Substitutions in a minibinder against Enterococcus deoxyribonuclease I

The target is deoxyribonuclease I from Enterococcus.

Target sequence: MQERTIKEIYQRLLFHQGPSGWWPANSKVEILLGAILVQNTNWQNAARSLENLKVATDFTPKRLCQLSQGEIRDLIRPSGFYQNKSRGIKELLVFLDNWDFNYGKIADYYGENLRKVLLQLHGIGEETADVLLLYVFDQVVFVADTYARRLFANLGMNSQTYRQLANQIDLVEFTLTEAQDFHGQIDEFGKEWLRGKDRFGESFLADILLIGKKEDHE

Starting binder sequence: MDKFKFFKFLKKYMKELTEEEKELAAKFLRFFMANPNYTEEDFKNHFSEEEIKSMKEIIKKYESR

Predicted complex (target, then binder):
Amino acid sequence: MQERTIKEIYQRLLFHQGPSGWWPANSKVEILLGAILVQNTNWQNAARSLENLKVATDFTPKRLCQLSQGEIRDLIRPSGFYQNKSRGIKELLVFLDNWDFNYGKIADYYGENLRKVLLQLHGIGEETADVLLLYVFDQVVFVADTYARRLFANLGMNSQTYRQLANQIDLVEFTLTEAQDFHGQIDEFGKEWLRGKDRFGESFLADILLIGKKEDHE
Amino acid sequence: MDKFKFFKFLKKYMKELTEEEKELAAKFLRFFMANPNYTEEDFKNHFSEEEIKSMKEIIKKYESR
């Protein structure tokens, strides 16, 4: 059994899987839309909704902000939950438009309060807020999604809820690029080893003990 | 060596590399991930001419197939 830090687990994922390429998009606008659209659905459905939005707007802020919530709802039907998602998308677009889509200014102005602001948007939960922080607002944060919770449970952590895992993980030694790649690495590992039947014991991480984790105090 | 062309190469070929080839590729990959704003001097100080040449030969080996 080999003891490893979180950073060393990331580097082992990187060694075996290569770069993840996450988030596969051409702009931050595409990322923020995709983050909302992928909630409670698969990537193929979200991709169809993204294509509809691209055809209608070319992902330009001006054209996107000109869409009514009802127009967004109709365009994103393939993603399901389109009433909640369209409201969330509209509220996010209005918020960004108030700042002329200047993501850096938003992050500087709100600082640590940005996460709370994002969580106040309709239909934006903890995972989506942290995805937005990580990929749109360039903050080094850990996304404690389902595959992350399954992975770290196999590594011996109490990680049943988003909050339980998120409170135990600190990426202070990660660059932004590494943090984004780590999220993608965990998704790729999860799809191969943790989807449906748990096959962790057959994986290249099976001989690892996690060390240096934070205690679950909250 | 173009960082983004290198990532594209590894995304396609990483699982086909020999263990020795993976060790070298991973050294470059870790450098690029940890140093997103590296300079040419940073790169040349971190890698030997032999390592750079070897990585280029690996890329040629798989892209020429």
């Amino acid at each position: 059994m080999q003891e490893r830090t979180i950073k060393e687990i990331y580097q082992r994922l990187l060694f075996h899987q290569g770069p993840s390429g996450w988030w596969p998009a051409n702009s931050k606008v595409e990322i923020l839309l995709g983050a909302i659209l992928v909630q409670n659905t698969n990537w193929q459905n979200a991709a169809r909704s993204l294509e509809n939005l691209k055809v209608a707007t070319d992902f330009t802020p001006k054209r996107l902000c000109q869409l009514s919530q009802g127009e967004i709802r109709d365009l994103i039907r393939p993603s399901g939950f389109y009433q909640n998602k369209s409201r969330g998308i509209k509220e996010l677009l209005v918020f960004l438009d108030n700042w002329d889509f200047n993501y850096g200014k938003i992050a500087d102005y709100y600082g640590e309060n940005l996460r709370k602001v994002l969580l106040q948007l309709h239909g934006i939960g903890e995972e989506t807020a942290d995805v937005l922080l990580l990929y749109v607002f360039d903050q080094v944060v850990f996304v404690a999604d389902t595959y992350a919770r399954r992975l770290f449970a196999n590594l011996g952590m109490n990680s049943q809820t988003y909050r339980q895992l998120a409170n135990q993980i600190d990426l202070v030694e990660f660059t932004l690029t590494e943090a984004q790649d780590f999220h993608g690495q965990i998704d790729e590992f999860g799809k191969e080893w943790l989807r449906g039947k748990d096959r962790f014991g057959e994986s290249f991480l099976a001989d690892i003990l996690l060390i240096g984790k934070k205690e679950d105090h909250e | 060596m173009d960082k983004f062309k290198f990532f594209k190469f590894l995304k396609k070929y990483m699982k086909e590399l020999t263990e020795e080839e993976k060790e070298l590729a991973a050294k470059f990959l870790r450098f690029f991930m940890a140093n997103p704003n590296y300079t040419e001097e940073d790169f040349k100080n971190h890698f030997s001419e032999e390592e750079i040449k070897s990585m280029k030969e690996i890329i040629k080996k798989y892209e020429s197939r």

All structures here are modeled, so every effect on binding is a prediction rather than a measurement.

The first mutant, F7L+E19G+R30Q+P36L, is predicted to weaken binding, so the starting sequence remains the working design. In the binder's first helix, Leu7 rests on target Pro19 as Phe7 did. In its second helix, Gly19 gives up the contact Glu19 made with target Phe15, and Gln30 only grazes target Gln11, where Arg30 had packed. Loop residue 36 shifts from target Thr175 to Thr177. Binder Lys15 gains a salt bridge to target Glu188, while binder Lys11 loses its hydrogen bond to the Pro19 backbone. The thinner packing may be responsible, but no single substitution can be blamed.

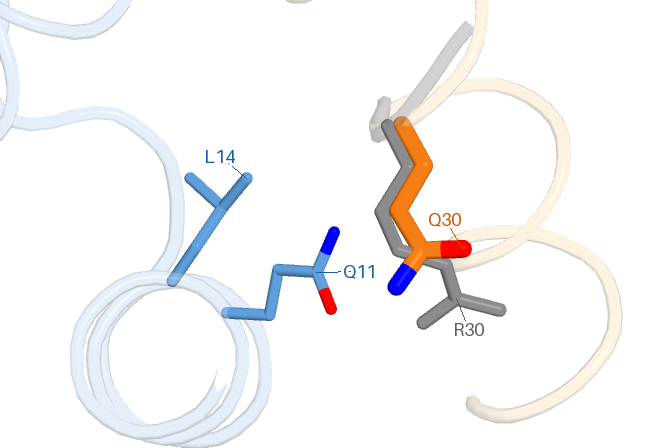
R30Q near target Gln11 and Leu14, with the old side chain in gray, the new one in orange and the target's residues in blue. The close-ups each come from a single predicted structure, whose polar contacts are dashed; the text counts only contacts that most of the models share.

R30M on its own is predicted to weaken binding. Methionine packs against target Gln11 just as arginine does, so the contacts do not explain the difference. Arginine's charged tip may simply suit these polar surroundings better.

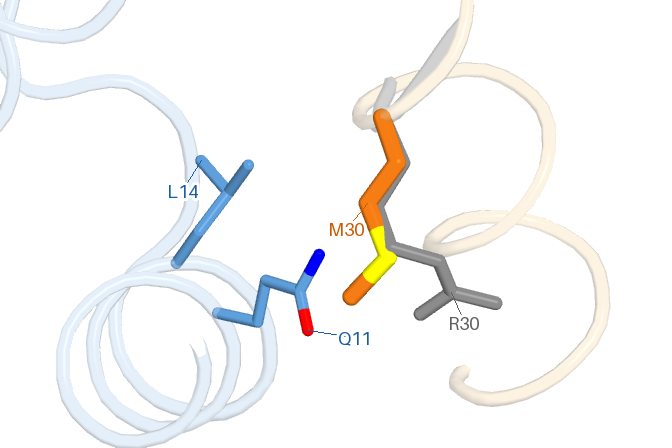
R30M beside target Gln11 and Leu14.

With M14T, in the first helix, the prediction is weaker binding. Binder Met14 lies against target Phe15 and Gly18, whereas threonine touches Gln17 and Gly18 and no longer reaches Phe15. A short side chain probably cannot cover the aromatic ring as methionine does.

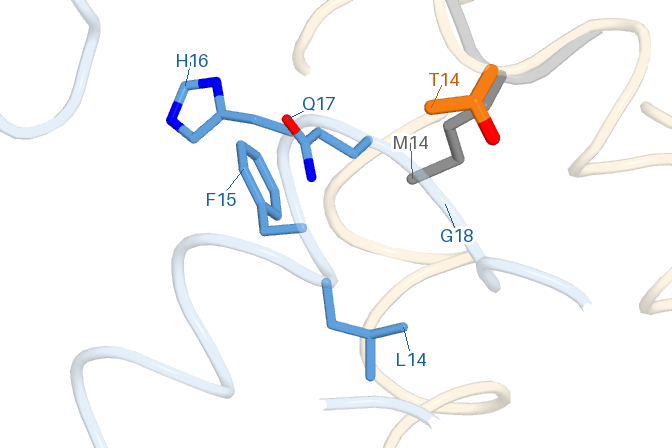
M14T with the target stretch from Leu14 to Gly18.

L10E is predicted to weaken binding sharply. Binder Leu10, in the first helix, packs on target Pro19, and with glutamate there the model finds no reliable way to place the binder. A likely reason is that a carboxylate pressed against a proline ring sheds water without gaining a polar partner.

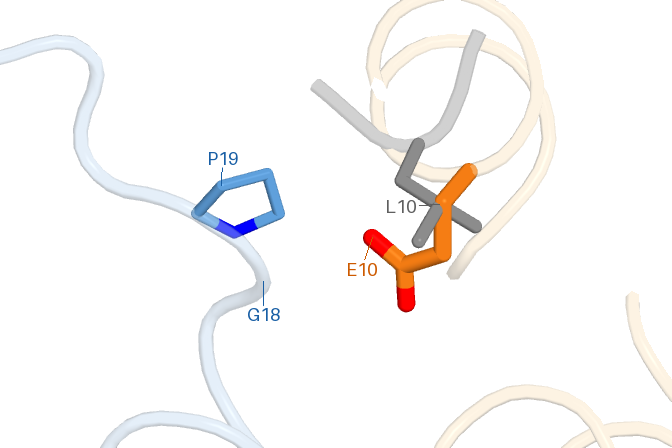
L10E next to target Gly18 and Pro19.

Predicted binding also weakens greatly with L29F. From the second helix, binder Leu29 fits against target Leu14, Gly18 and Pro19, but the mutant has no dependable bound arrangement. Phenylalanine is hydrophobic too, which suggests that its larger, rigid ring is the difficulty.

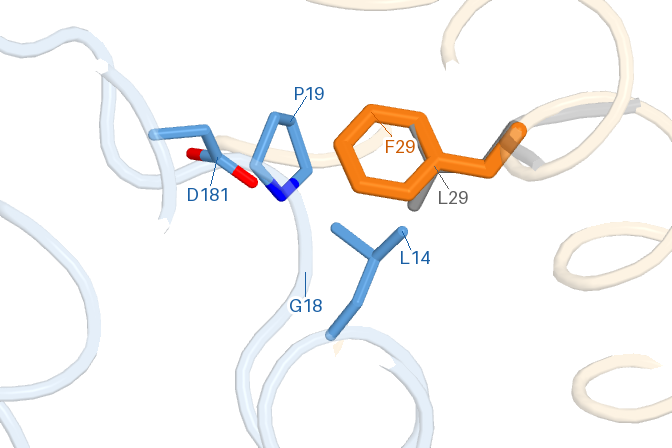
L29F, laid onto the earlier design's pose, with target Leu14, Gly18, Pro19 and Asp181.

A34V is predicted to weaken binding severely. Binder Ala34, in the second helix, only brushes target Thr175 and Glu178, yet valine leaves the binder's placement uncertain. So faint a contact does not explain the size of the effect. There may be little spare room here, or valine, which branches at the beta carbon, may sit poorly in the helix.

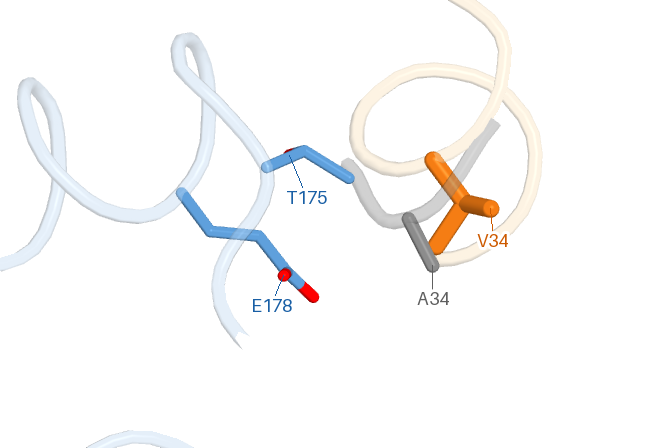
A34V near target Thr175 and Glu178.

For L10I, the model predicts much weaker binding. The packing of binder Leu10 on target Pro19 gives way to a complex that cannot be modeled with confidence. Isoleucine matches leucine in size and hydrophobicity, so its branch close to the backbone is the probable cause.

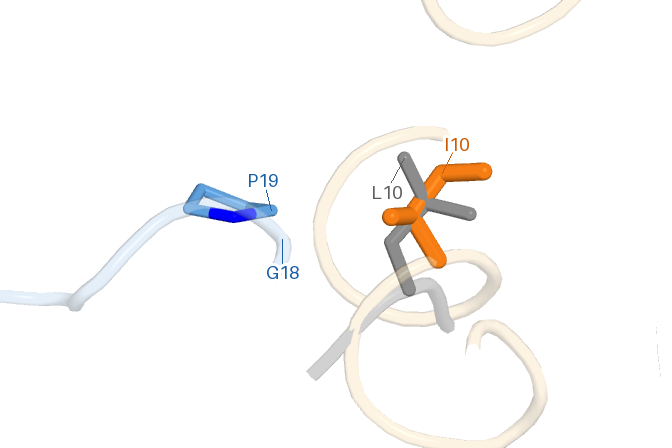
L10I next to target Gly18 and Pro19.

M14R is predicted to weaken binding considerably, and no convincing complex emerges. Arginine has the length to reach target Phe15 and Gly18, but it brings a positive charge to a spot that binder Met14 fills with a nonpolar chain. Reach alone appears to be insufficient.

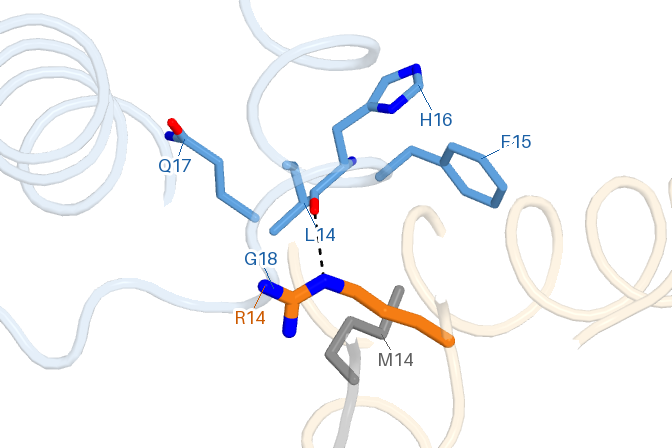
M14R with the target stretch from Leu14 to Gly18.

L29V brings a steep weakening of predicted binding, with no settled position for the binder. Valine is probably too short to span target Leu14, Gly18 and Pro19 as binder Leu29 does. Taken with the phenylalanine result, this suggests a site that selects for shape.

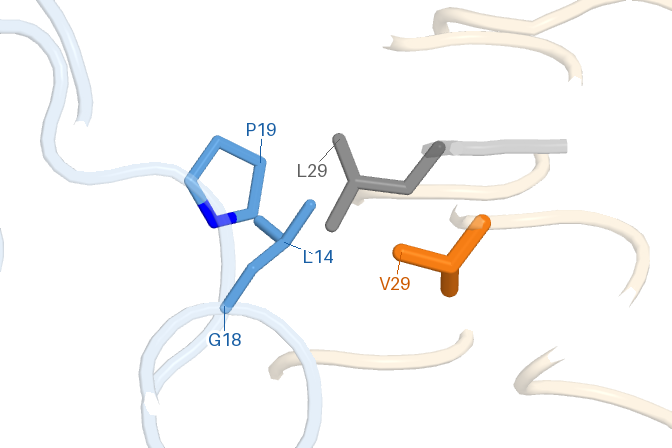
L29V facing target Leu14, Gly18 and Pro19.

A34T is likewise predicted to weaken binding greatly. Threonine could in principle offer a hydroxyl to target Thr175 or Glu178, which binder Ala34 scarcely reaches, but the model yields no trustworthy complex. It shares valine's bulk and branching, and its polarity apparently does not compensate.

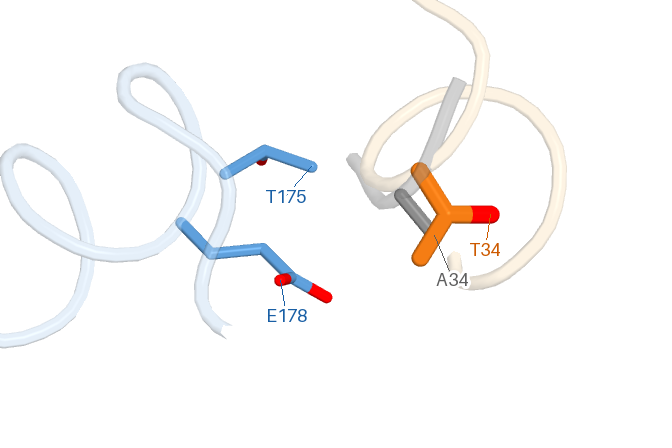
A34T near target Thr175 and Glu178.

The mutant K11H+M14V+E23R+R30N is predicted to weaken binding drastically. In the working design, Lys11 hydrogen-bonds to the backbone of target Pro19 and Ser20 and forms a salt bridge with Glu188. Binder Met14 and Glu23 both touch target Phe15, and binder Arg30 meets Gln11. The substitutions shorten three of these side chains and reverse the charge of the other. No reliable complex remains, so their separate effects are unknown.

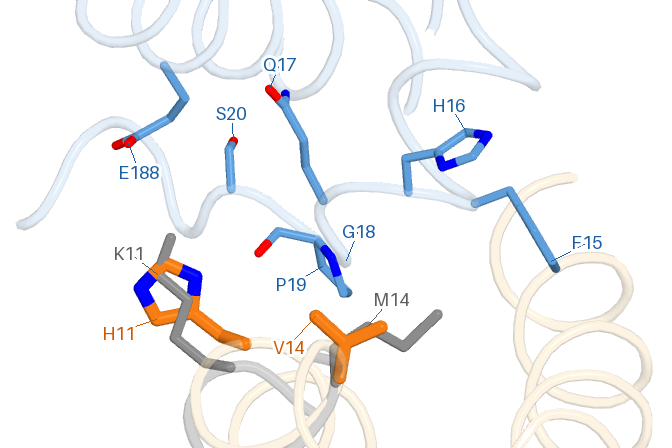
M14V and K11H with the target stretch from Phe15 to Ser20, and Glu188.

F7M is predicted to strengthen binding, and this mutant becomes the working design. Met7 packs on target Pro19 as Phe7 did, and the contacts change elsewhere. Binder Lys11 now packs on target Ser20 but loses its hydrogen bond to the Pro19 backbone, while binder Met14 adds a contact with target Gln17. The flexible methionine may let the first helix settle a little differently.

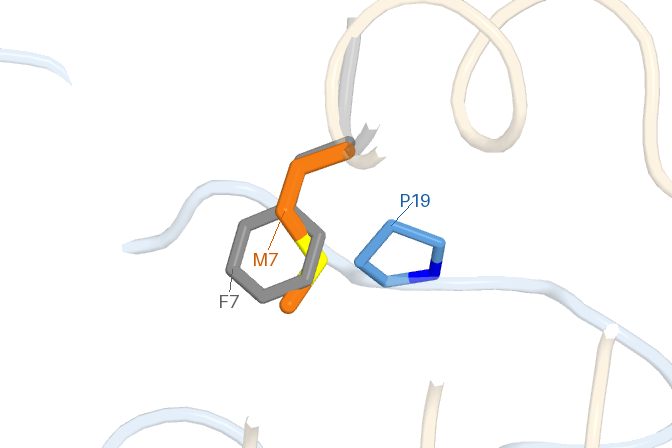
F7M against target Pro19.

Made on that background, M7F+L10A+M14Y+R30M is predicted to strengthen binding further, and all four substitutions are carried forward. The restored Phe7 and the smaller Ala10 both touch target Pro19, and Met30 keeps the contact with target Gln11. Tyr14 packs on target Phe15, Gln17 and Gly18, as methionine did, and adds a hydrogen bond to the Phe15 backbone. Binder Lys11 loses its hydrogen bond and packing with Ser20, and binder Leu29 leaves Gly18.

Tyrosine's pairing of a broad ring with a new hydrogen bond is a plausible source of the gain, but it is not tested alone. Both R30M and the return to Phe7 run against the earlier single-substitution results, so they may be tolerated here without helping. Ala10 shows that leucine is not essential in this setting, perhaps because alanine is uncharged, unbranched and comfortable in a helix.

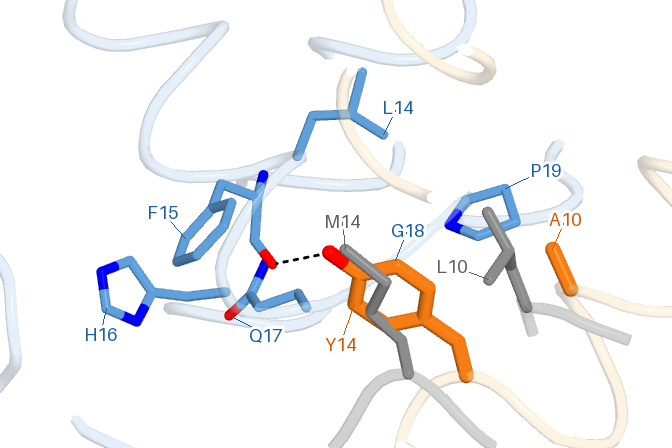
M14Y and L10A with the target stretch from Leu14 to Pro19.

M33L, in the second helix, is predicted to strengthen binding and joins the working design. Just before this change, binder Met33 packs on target Asp181 and makes a backbone hydrogen bond to Thr175. Leu33 keeps both, adds packing on target Leu14 and Thr177, and gains a backbone hydrogen bond to Thr177. Its compact shape seems to fit between these two segments of the target, seating the helix end more closely.

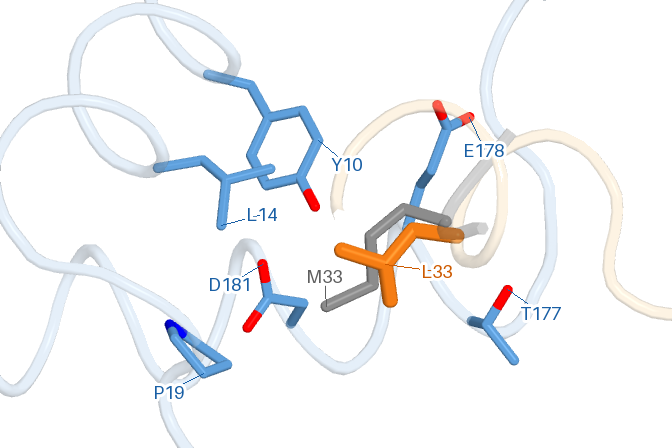
M33L among target Tyr10, Leu14, Pro19, Thr177, Glu178 and Asp181.

With A34Y, predicted binding weakens dramatically, and the working design keeps its alanine. The slight contact of binder Ala34 with target Thr175 and Glu178 again gives way to an uncertain complex. Tyrosine has no beta branch, so crowding is the simplest inference covering all three replacements here.

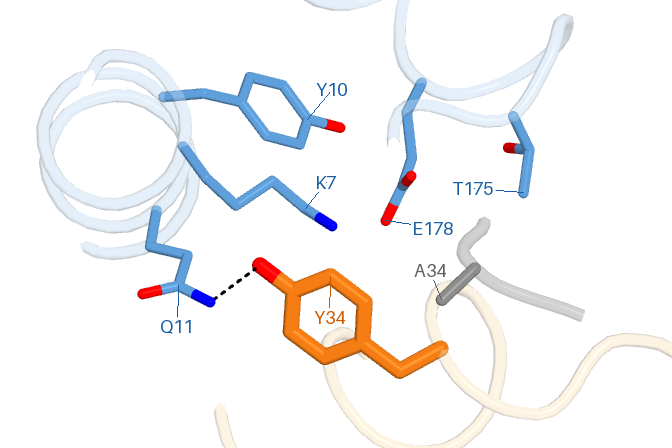
A34Y near target Lys7, Tyr10, Gln11, Thr175 and Glu178.

The best design overall is the starting binder with L10A+M14Y+R30M+M33L. It is predicted to bind far more strongly than the start, and its interface is modeled with confidence.

Final binder sequence: MDKFKFFKFAKKYYKELTEEEKELAAKFLMFFLANPNYTEEDFKNHFSEEEIKSMKEIIKKYESR

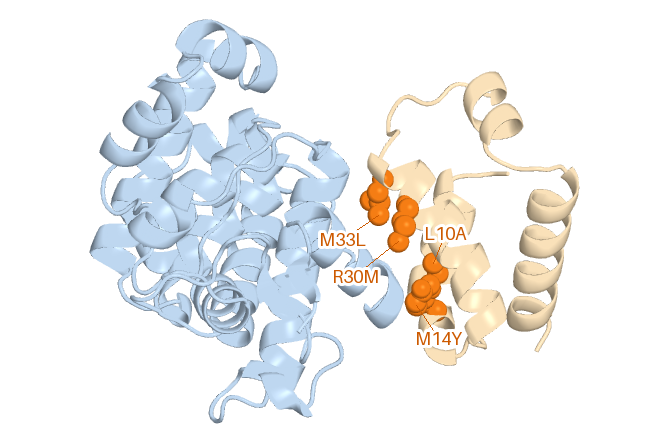
The whole final complex, with the target in pale blue, the binder in pale orange and the side chains that differ from the start as orange spheres.

The predictions favor a binder that covers the target's stretch from Leu14 to Pro19 with well-fitted, largely nonpolar side chains. Target Pro19 takes phenylalanine or methionine at binder position 7, leucine or, in the final setting, alanine at 10, and leucine at 29, which also meets target Leu14. Position 14 appears to need a large, uncharged residue that reaches target Phe15, with tyrosine also supplying a hydrogen bond to its backbone. Binder Lys22, Glu23 and Ala26 complete the cover over Phe15, and binder Lys15 rests on target Gln17.

At the far end of the second helix, the models favor leucine at 33, linking target Leu14 with Thr175, Thr177 and Asp181, and alanine at 34, with binder Pro36 resting on Thr175. Position 30 packs on target Gln11 with a long side chain; methionine is in the final design, although arginine fares better in the direct comparison. The choices predicted to weaken binding, and so to avoid, are glutamate or isoleucine at 10, threonine or arginine at 14, phenylalanine or valine at 29, and larger residues at 34, however minor that position's contacts look.